# Side-chain swaps in an antibody Fv against Vibrio ribosome recycling factor

Target, Vibrio ribosome recycling factor: MVTKVSDSMLTIALPSLIHRIGREHATALQAFAAEHRCTLKRVRRSRNWQCQGEPEDMLLLLRTIQASEMALSVSFVVAKLESGIQPYRQDTLSERLAHFVRENPAMTLAELMEKTGCTVAQARAAREAQEAW

Starting Fv (chains H: and L:, each numbered sequentially; unprefixed residues are the target's): VH: DVQLQESGPSLVKPSQTLSLTCSVTGDFILFFRQSWIRKFPGNRLEYMGYVRYRGKTYYNPSLKSRISITRDTSKNQYYLDLNSVTTEDTATYYCANVDYDYWGQGTLVTVSA VL: DIVLTQSPATLSVTPGNSVSLSCRASQSIIYSLHWYQQKSHESPRLLIKFASYRVSGIPSRFSGSGSGTDFTLSINSVETEDFGMYFCQQRNEHLYTFGGGTKLEIK

Here is the predicted structure of the unmutated complex.
Amino acid sequence: MVTKVSDSMLTIALPSLIHRIGREHATALQAFAAEHRCTLKRVRRSRNWQCQGEPEDMLLLLRTIQASEMALSVSFVVAKLESGIQPYRQDTLSERLAHFVRENPAMTLAELMEKTGCTVAQARAAREAQEAW
Amino acid sequence: DVQLQESGPSLVKPSQTLSLTCSVTGDFILFFRQSWIRKFPGNRLEYMGYVRYRGKTYYNPSLKSRISITRDTSKNQYYLDLNSVTTEDTATYYCANVDYDYWGQGTLVTVSA
Amino acid sequence: DIVLTQSPATLSVTPGNSVSLSCRASQSIIYSLHWYQQKSHESPRLLIKFASYRVSGIPSRFSGSGSGTDFTLSINSVETEDFGMYFCQQRNEHLYTFGGGTKLEIK
Repeated sequence: MVTKVSDSMLTIALPSLIHRIGREHATALQAFAAEHRCTLKRVRRSRNWQCQGEPEDMLLLLRTIQASEMALSVSFVVAKLESGIQPYRQDTLSERLAHFVRENPAMTLAELMEKTGCTVAQARAAREAQEAW
Repeated sequence: DVQLQESGPSLVKPSQTLSLTCSVTGDFILFFRQSWIRKFPGNRLEYMGYVRYRGKTYYNPSLKSRISITRDTSKNQYYLDLNSVTTEDTATYYCANVDYDYWGQGTLVTVSA
Repeated sequence: DIVLTQSPATLSVTPGNSVSLSCRASQSIIYSLHWYQQKSHESPRLLIKFASYRVSGIPSRFSGSGSGTDFTLSINSVETEDFGMYFCQQRNEHLYTFGGGTKLEIK
């Protein structure tokens, strides 16, 4: 079996990263990124950095950073990643909501919102779509 | 809470395909990457590969054309197929989500004539 | 391939004493080194992630240190429940590998 080739990569700009979060945090985030098949590196001859990776990997990287003890210290990076993956997050949200509703029919709208980060309208739409089946 | 359980045959003949199922129960929010890992006699661990939520896979190069990891989202199941097995594939096989440290109990598969 | 070499292969210790387990990577993995415990008839359990971050629920007698290529798991005042196998693991984007393990056994 060969690995499927991704047809998209995200590049998230992180201007003046060392100034904003410090070298030690940047080094730790490089290790986090590598584990999720993402690359955090400095743009050649620049103070600017970038994080590159496939959207699904970058979403997991973001969640790993947010669950870590350094999340508040690197809030600049968290904000940039959240903004950069927003289109992917919206695209995958309906799939994840449909899965949650199918497997947990008693789950309340509030619980769906807490687990997925969706709006109440999105949670209601997912429940209504599942009931049509 | 998430629970993982491996199932499949405990005995497979050489040259056949080893096929295992991982059944996942509980909250699917942890369902981003599901891995297979095996432990050989002698306590050596080998990471075999994973499948992501949307089906893309990453495999250990040493297993390259022999391995397939797939999923069925309607059944909350993950599958391992390992083709053309030999006695050296005898091991305890684990399904796992290593990002959150959830592991199945493991299943011993013996490859023997 | 990144090779992880664990030493010693077996470490005999009397409960109450402290031990250190070594893991050396064949090339720098920065902090991407994780420690697992596996007791007989159990699945592996993550103890330390990213070289030094203890997982919630792991006793404070476990600690990890190191970066780059040299890593250490320390167990202060070993208890009888600590005996078993210990593995290090690295998670490079192109390969994930485990060390060969250290067996911690009662002296």

Every structure and binding outcome here came from computation, not experiment.

## Round 1: H:Y58E and H:Y59Q

In CDR-H2, H:Y58 rested against R37, while H:Y59 had no consistent contact. The pair was predicted to be harmful and was dropped. H:E58 formed a salt bridge with R37, but the Fv shifted and H:R54 lost its bridges to D91 and E95, possibly outweighing the gain.

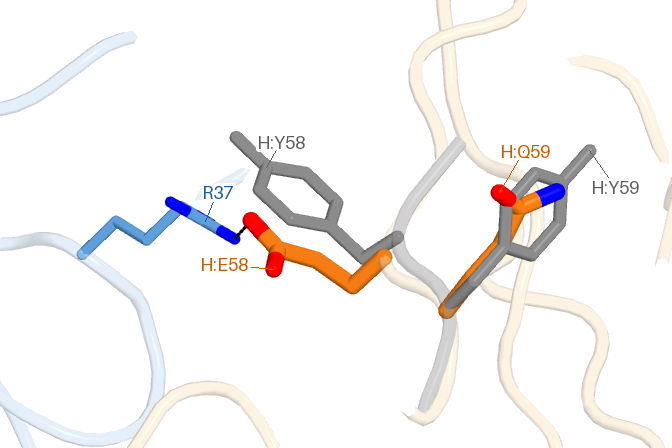
H:Y58E and H:Y59Q near R37, with old side chains in gray (overlaid on the new pose), new ones in orange and target residues in blue. Dashes in these pictures mark polar contacts in a single prediction; the text counts only contacts that most of the models share.

## Round 2: H:F28Y and H:R52K

H:F28 in CDR-H1 lay against H99 and E103, and H:R52 in CDR-H2 bridged E54, E56 and D57. These swaps were predicted to destabilize the complex and were discarded. In a shifted pose, H:Y28 touched E95 and H99, and H:K52 bridged only E54 and D57. Lysine may span three carboxylates less readily than arginine's broad guanidinium, though neither swap was tested alone.

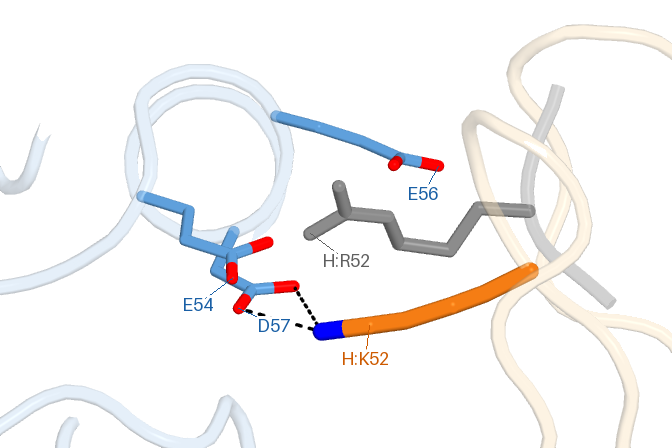
H:R52K with E54, E56 and D57.

## Round 3: L:N92Y

L:N92 in CDR-L3 only grazed A34. Tyrosine was predicted to be deleterious and was not kept. The ring merely brushed A34 and E35, while neighboring L:R91 lost its salt bridge to E35, a plausible source of the penalty.

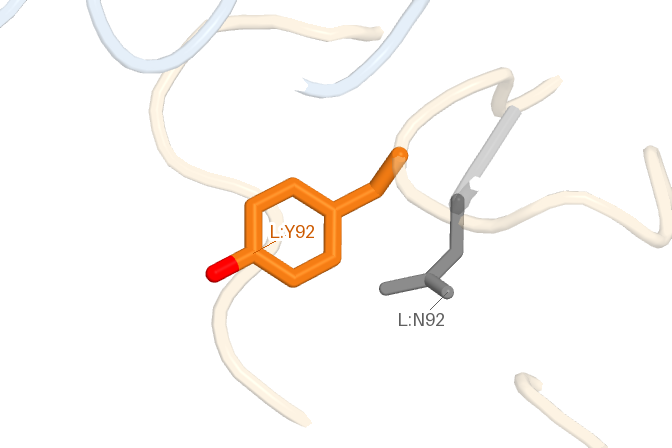
L:N92Y, with no target residue near enough to draw.

## Round 4: H:F28Y and H:R54S

H:F28 contacted H99 and E103, and H:R54 in CDR-H2 paired with D91 and E95. Together the swaps were predicted to be harmful, leaving the working design unchanged. The pose moved, H:Y28 met R96 and H99, and H:S54 made a backbone hydrogen bond to E56. Losing the salt bridges may have hurt, but H:F28Y, shared with round 2, was also a suspect.

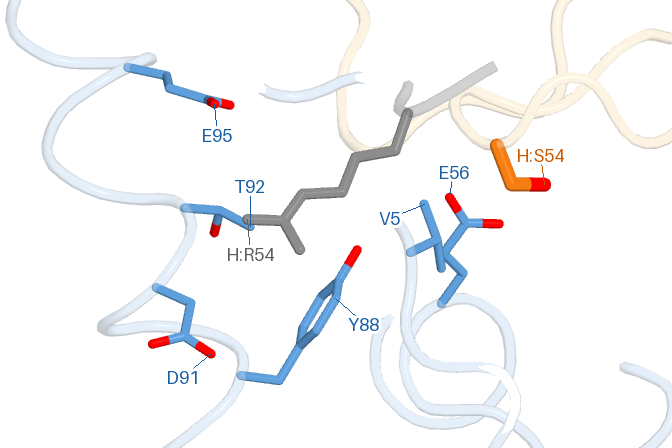
H:R54S with V5, E56, Y88, D91, T92 and E95.

## Round 5: H:F31Y

H:F31 in CDR-H1 had no lasting target contact. The added hydroxyl was predicted to destabilize the complex, so phenylalanine stayed. H:Y31 reached L59 and R63, while L:Y96 lost its hydrogen bond to the E35 backbone. These contacts did not clearly explain the result.

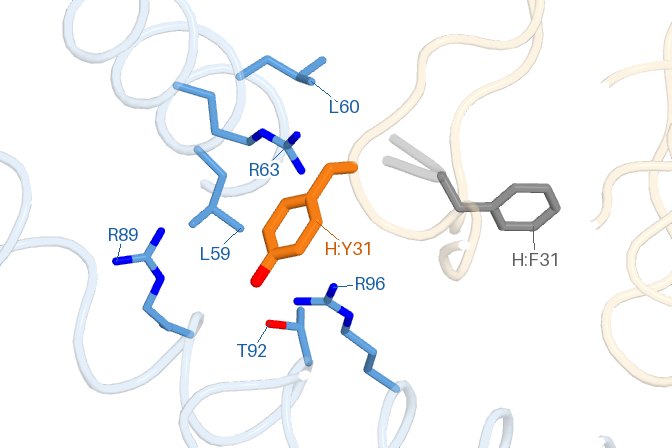
H:F31Y with L59, L60, R63, R89, T92 and R96, the old binder overlaid on the new pose.

## Round 6: L:H94G

L:H94 in CDR-L3 made only glancing contact with R37. Glycine was predicted to be beneficial and entered the working design. Its backbone hydrogen-bonded to R37 and to the A34 backbone, and H:Y53 gained a bond to E95, although L:Y96 lost its bond to E35. Removing the side chain probably gave the loop room and flexibility to approach the target.

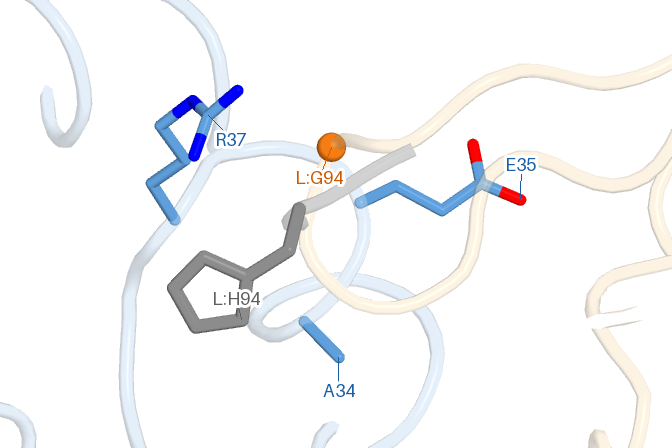
L:H94G with A34, E35 and R37, the old binder overlaid on the new pose.

## Round 7: H:R33M

H:R33 in CDR-H1 hydrogen-bonded to H36 and the E35 backbone and leaned on L60. Methionine was predicted to be strongly deleterious and was rejected. It found no stable contact, the pose shifted, and H:R52 lost E56. Methionine offers length but no hydrogen-bond donors, suggesting that arginine's polar tip anchored this region.

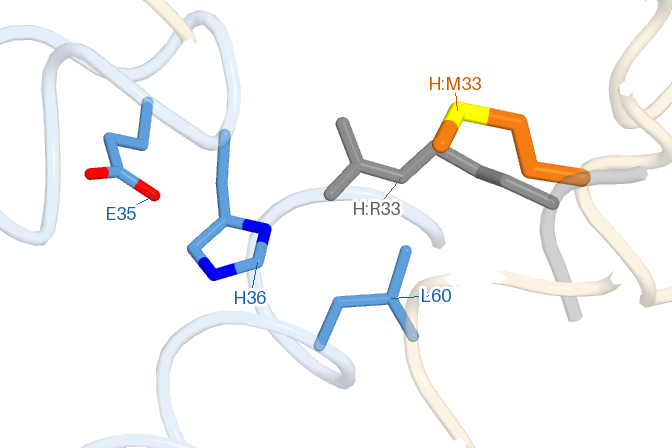
H:R33M with E35, H36 and L60.

## Round 8: H:F31L and L:R91E

H:F31 now sat against R96 and H99, while L:R91 in CDR-L3 formed a salt bridge with E35. The combination was predicted to destabilize the complex severely and was dropped. H:L31 lost contact, L:E91 put a negative charge beside E35, and the H:R33 bond to H36 disappeared. Repulsion was a likely contributor, though the lost aromatic packing could also have mattered.

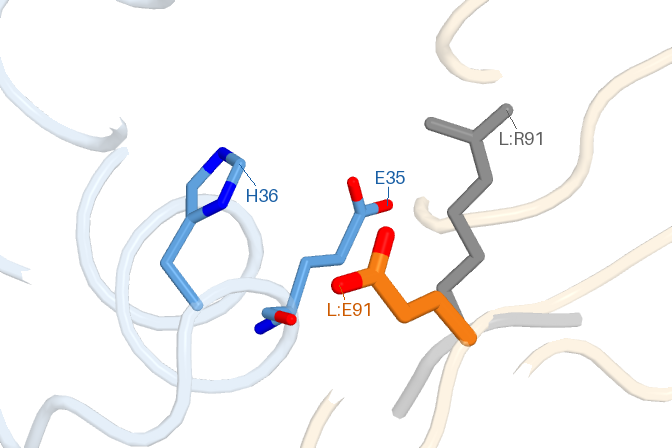
L:R91E with E35 and H36.

## Round 9: H:R33L and L:Y31W

H:R33 held E35, H36 and L60, and L:Y31 in CDR-L1 touched A28. This pair was predicted to be very harmful, and neither swap was retained. L:W31 still touched A28, but H:L33 only lay against R37. Given round 7, the missing arginine hydrogen bonds seemed the likelier cause.

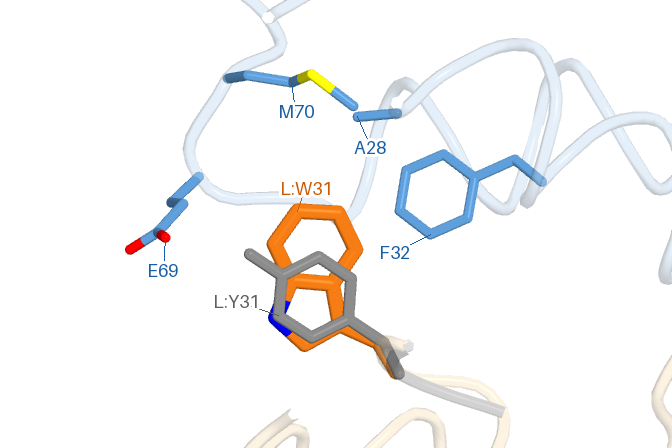
L:Y31W with A28, F32, E69 and M70, the old binder overlaid on the new pose.

## Round 10: L:Y53E and L:N92Y

L:Y53 in CDR-L2 rested on E69, and L:N92 skimmed A34. The two swaps were predicted to stabilize the complex, and both joined the working design. L:E53 contacted S68 and E69 and hydrogen-bonded to the E69 backbone, despite the nearby like charge. L:Y92 covered A31 and A34, and L:Y96 regained its E35 bond, while L:G94 lost its A34 bond.

Alanines leave space for a ring to lie against a helix, which may have helped. However, L:N92Y alone had been unfavorable before L:H94G, and L:Y53E was never isolated, so neither could take sole credit.

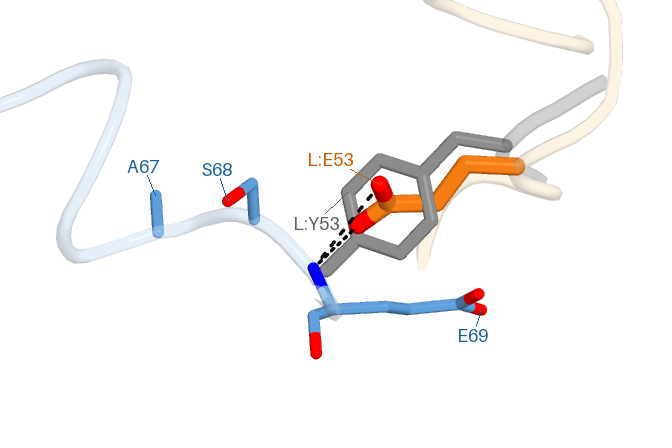
L:Y53E with A67, S68 and E69.

## Round 11: H:R54H

H:R54 now touched V5 and E56 and bridged E95. Histidine was predicted to be neutral and was not adopted. It kept the V5 contact and hydrogen-bonded to E56 and E95, apparently compensating for the salt bridge.

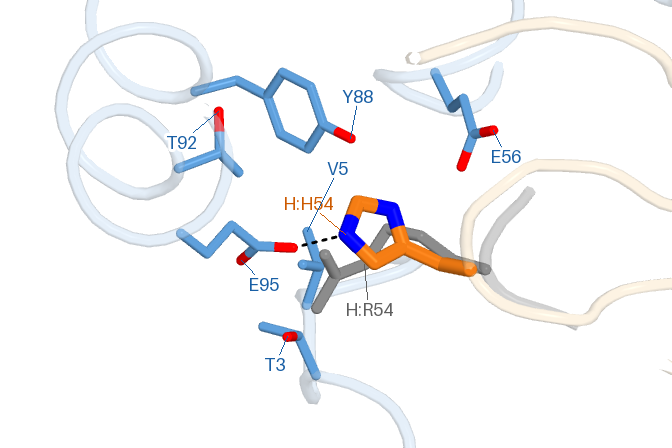
H:R54H with T3, V5, E56, Y88, T92 and E95.

## Round 12: H:D99V

H:D99 in CDR-H3 contacted L60 and made a backbone hydrogen bond to R63. Valine was predicted to be harmless but no improvement, so aspartate remained. H:V99 touched H36 instead, and H:Y100 lost R63. A new salt bridge from H:R33 to D57 may have balanced the losses.

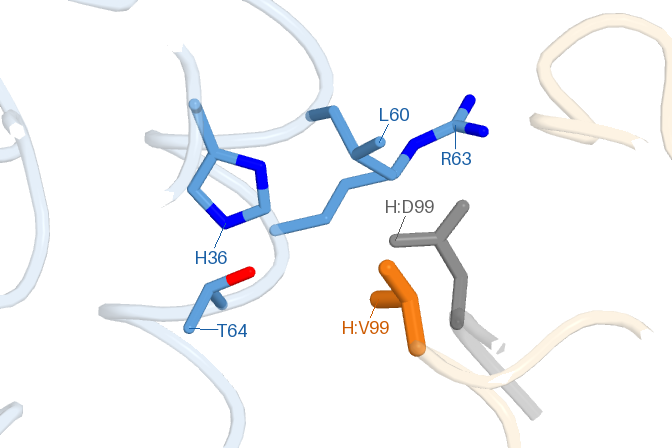
H:D99V with H36, L60, R63 and T64.

## Round 13: H:L30E and L:E93D

H:L30 in CDR-H1 lay against R96 and H99, while L:E93 in CDR-L3 had no persistent partner. The swaps were predicted to leave stability about the same and were set aside. H:E30 traded the H99 contact for a salt bridge with R96, seemingly an even exchange, and L:D93 remained unengaged.

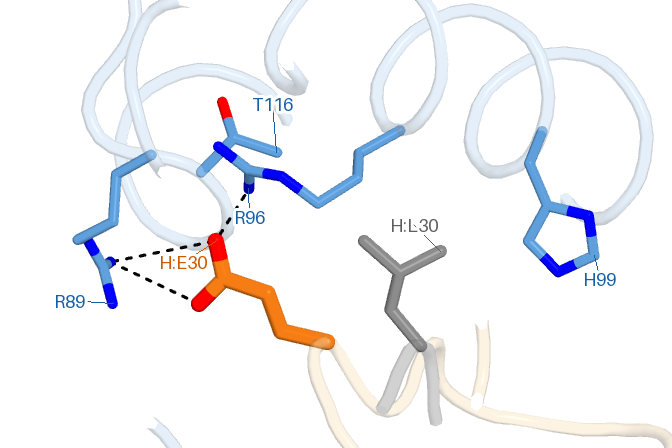
H:L30E with R89, R96, H99 and T116.

## Round 14: L:Y31M

L:Y31 touched A28. Methionine was predicted to be neutral, and the working design kept tyrosine. L:M31 spread across A28, A31 and F32, suggesting that this nonpolar patch accepted a flexible chain about as well as a ring.

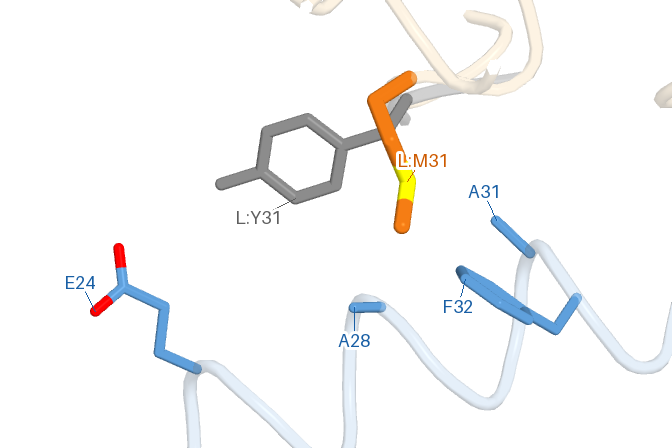
L:Y31M with E24, A28, A31 and F32.

## The final design

The best design came from round 10, carried L:Y53E, L:N92Y and L:H94G, and was predicted to form a far more stable complex than the starting Fv.

Final sequence: VH: DVQLQESGPSLVKPSQTLSLTCSVTGDFILFFRQSWIRKFPGNRLEYMGYVRYRGKTYYNPSLKSRISITRDTSKNQYYLDLNSVTTEDTATYYCANVDYDYWGQGTLVTVSA VL: DIVLTQSPATLSVTPGNSVSLSCRASQSIIYSLHWYQQKSHESPRLLIKFASERVSGIPSRFSGSGSGTDFTLSINSVETEDFGMYFCQQRYEGLYTFGGGTKLEIK

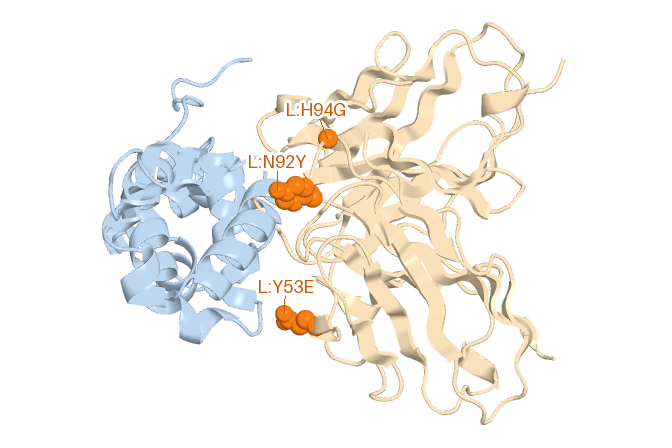
The final complex, with the target in pale blue, the binder in pale orange and side chains differing from the start as orange spheres.

## What this target wants

The predictions favored hydrogen-bond donors around E35 and H36. Arginine at H:33 had the clearest support, with L:S32, L:H34 and L:Y96 also bonding to E35 and L:R91 lying against it. At the acidic E54, E56 and D57 patch, the favored designs kept H:R52 and H:K56, while H:54 accepted arginine or histidine facing E95.

Phenylalanines at H:28 and H:31 supplied packing around H99 and R96. In the light chain, the models favored glycine at L:94 beside R37 and, with that in place, glutamate at L:53 together with tyrosine at L:92.

The predictions argued against nonpolar replacements for H:R33, tyrosine at H:31 and, less certainly, an acid at L:91 facing E35. Variants with a new salt bridge or extra packing did not reliably improve, so an added contact was best weighed against what the rest of the interface lost.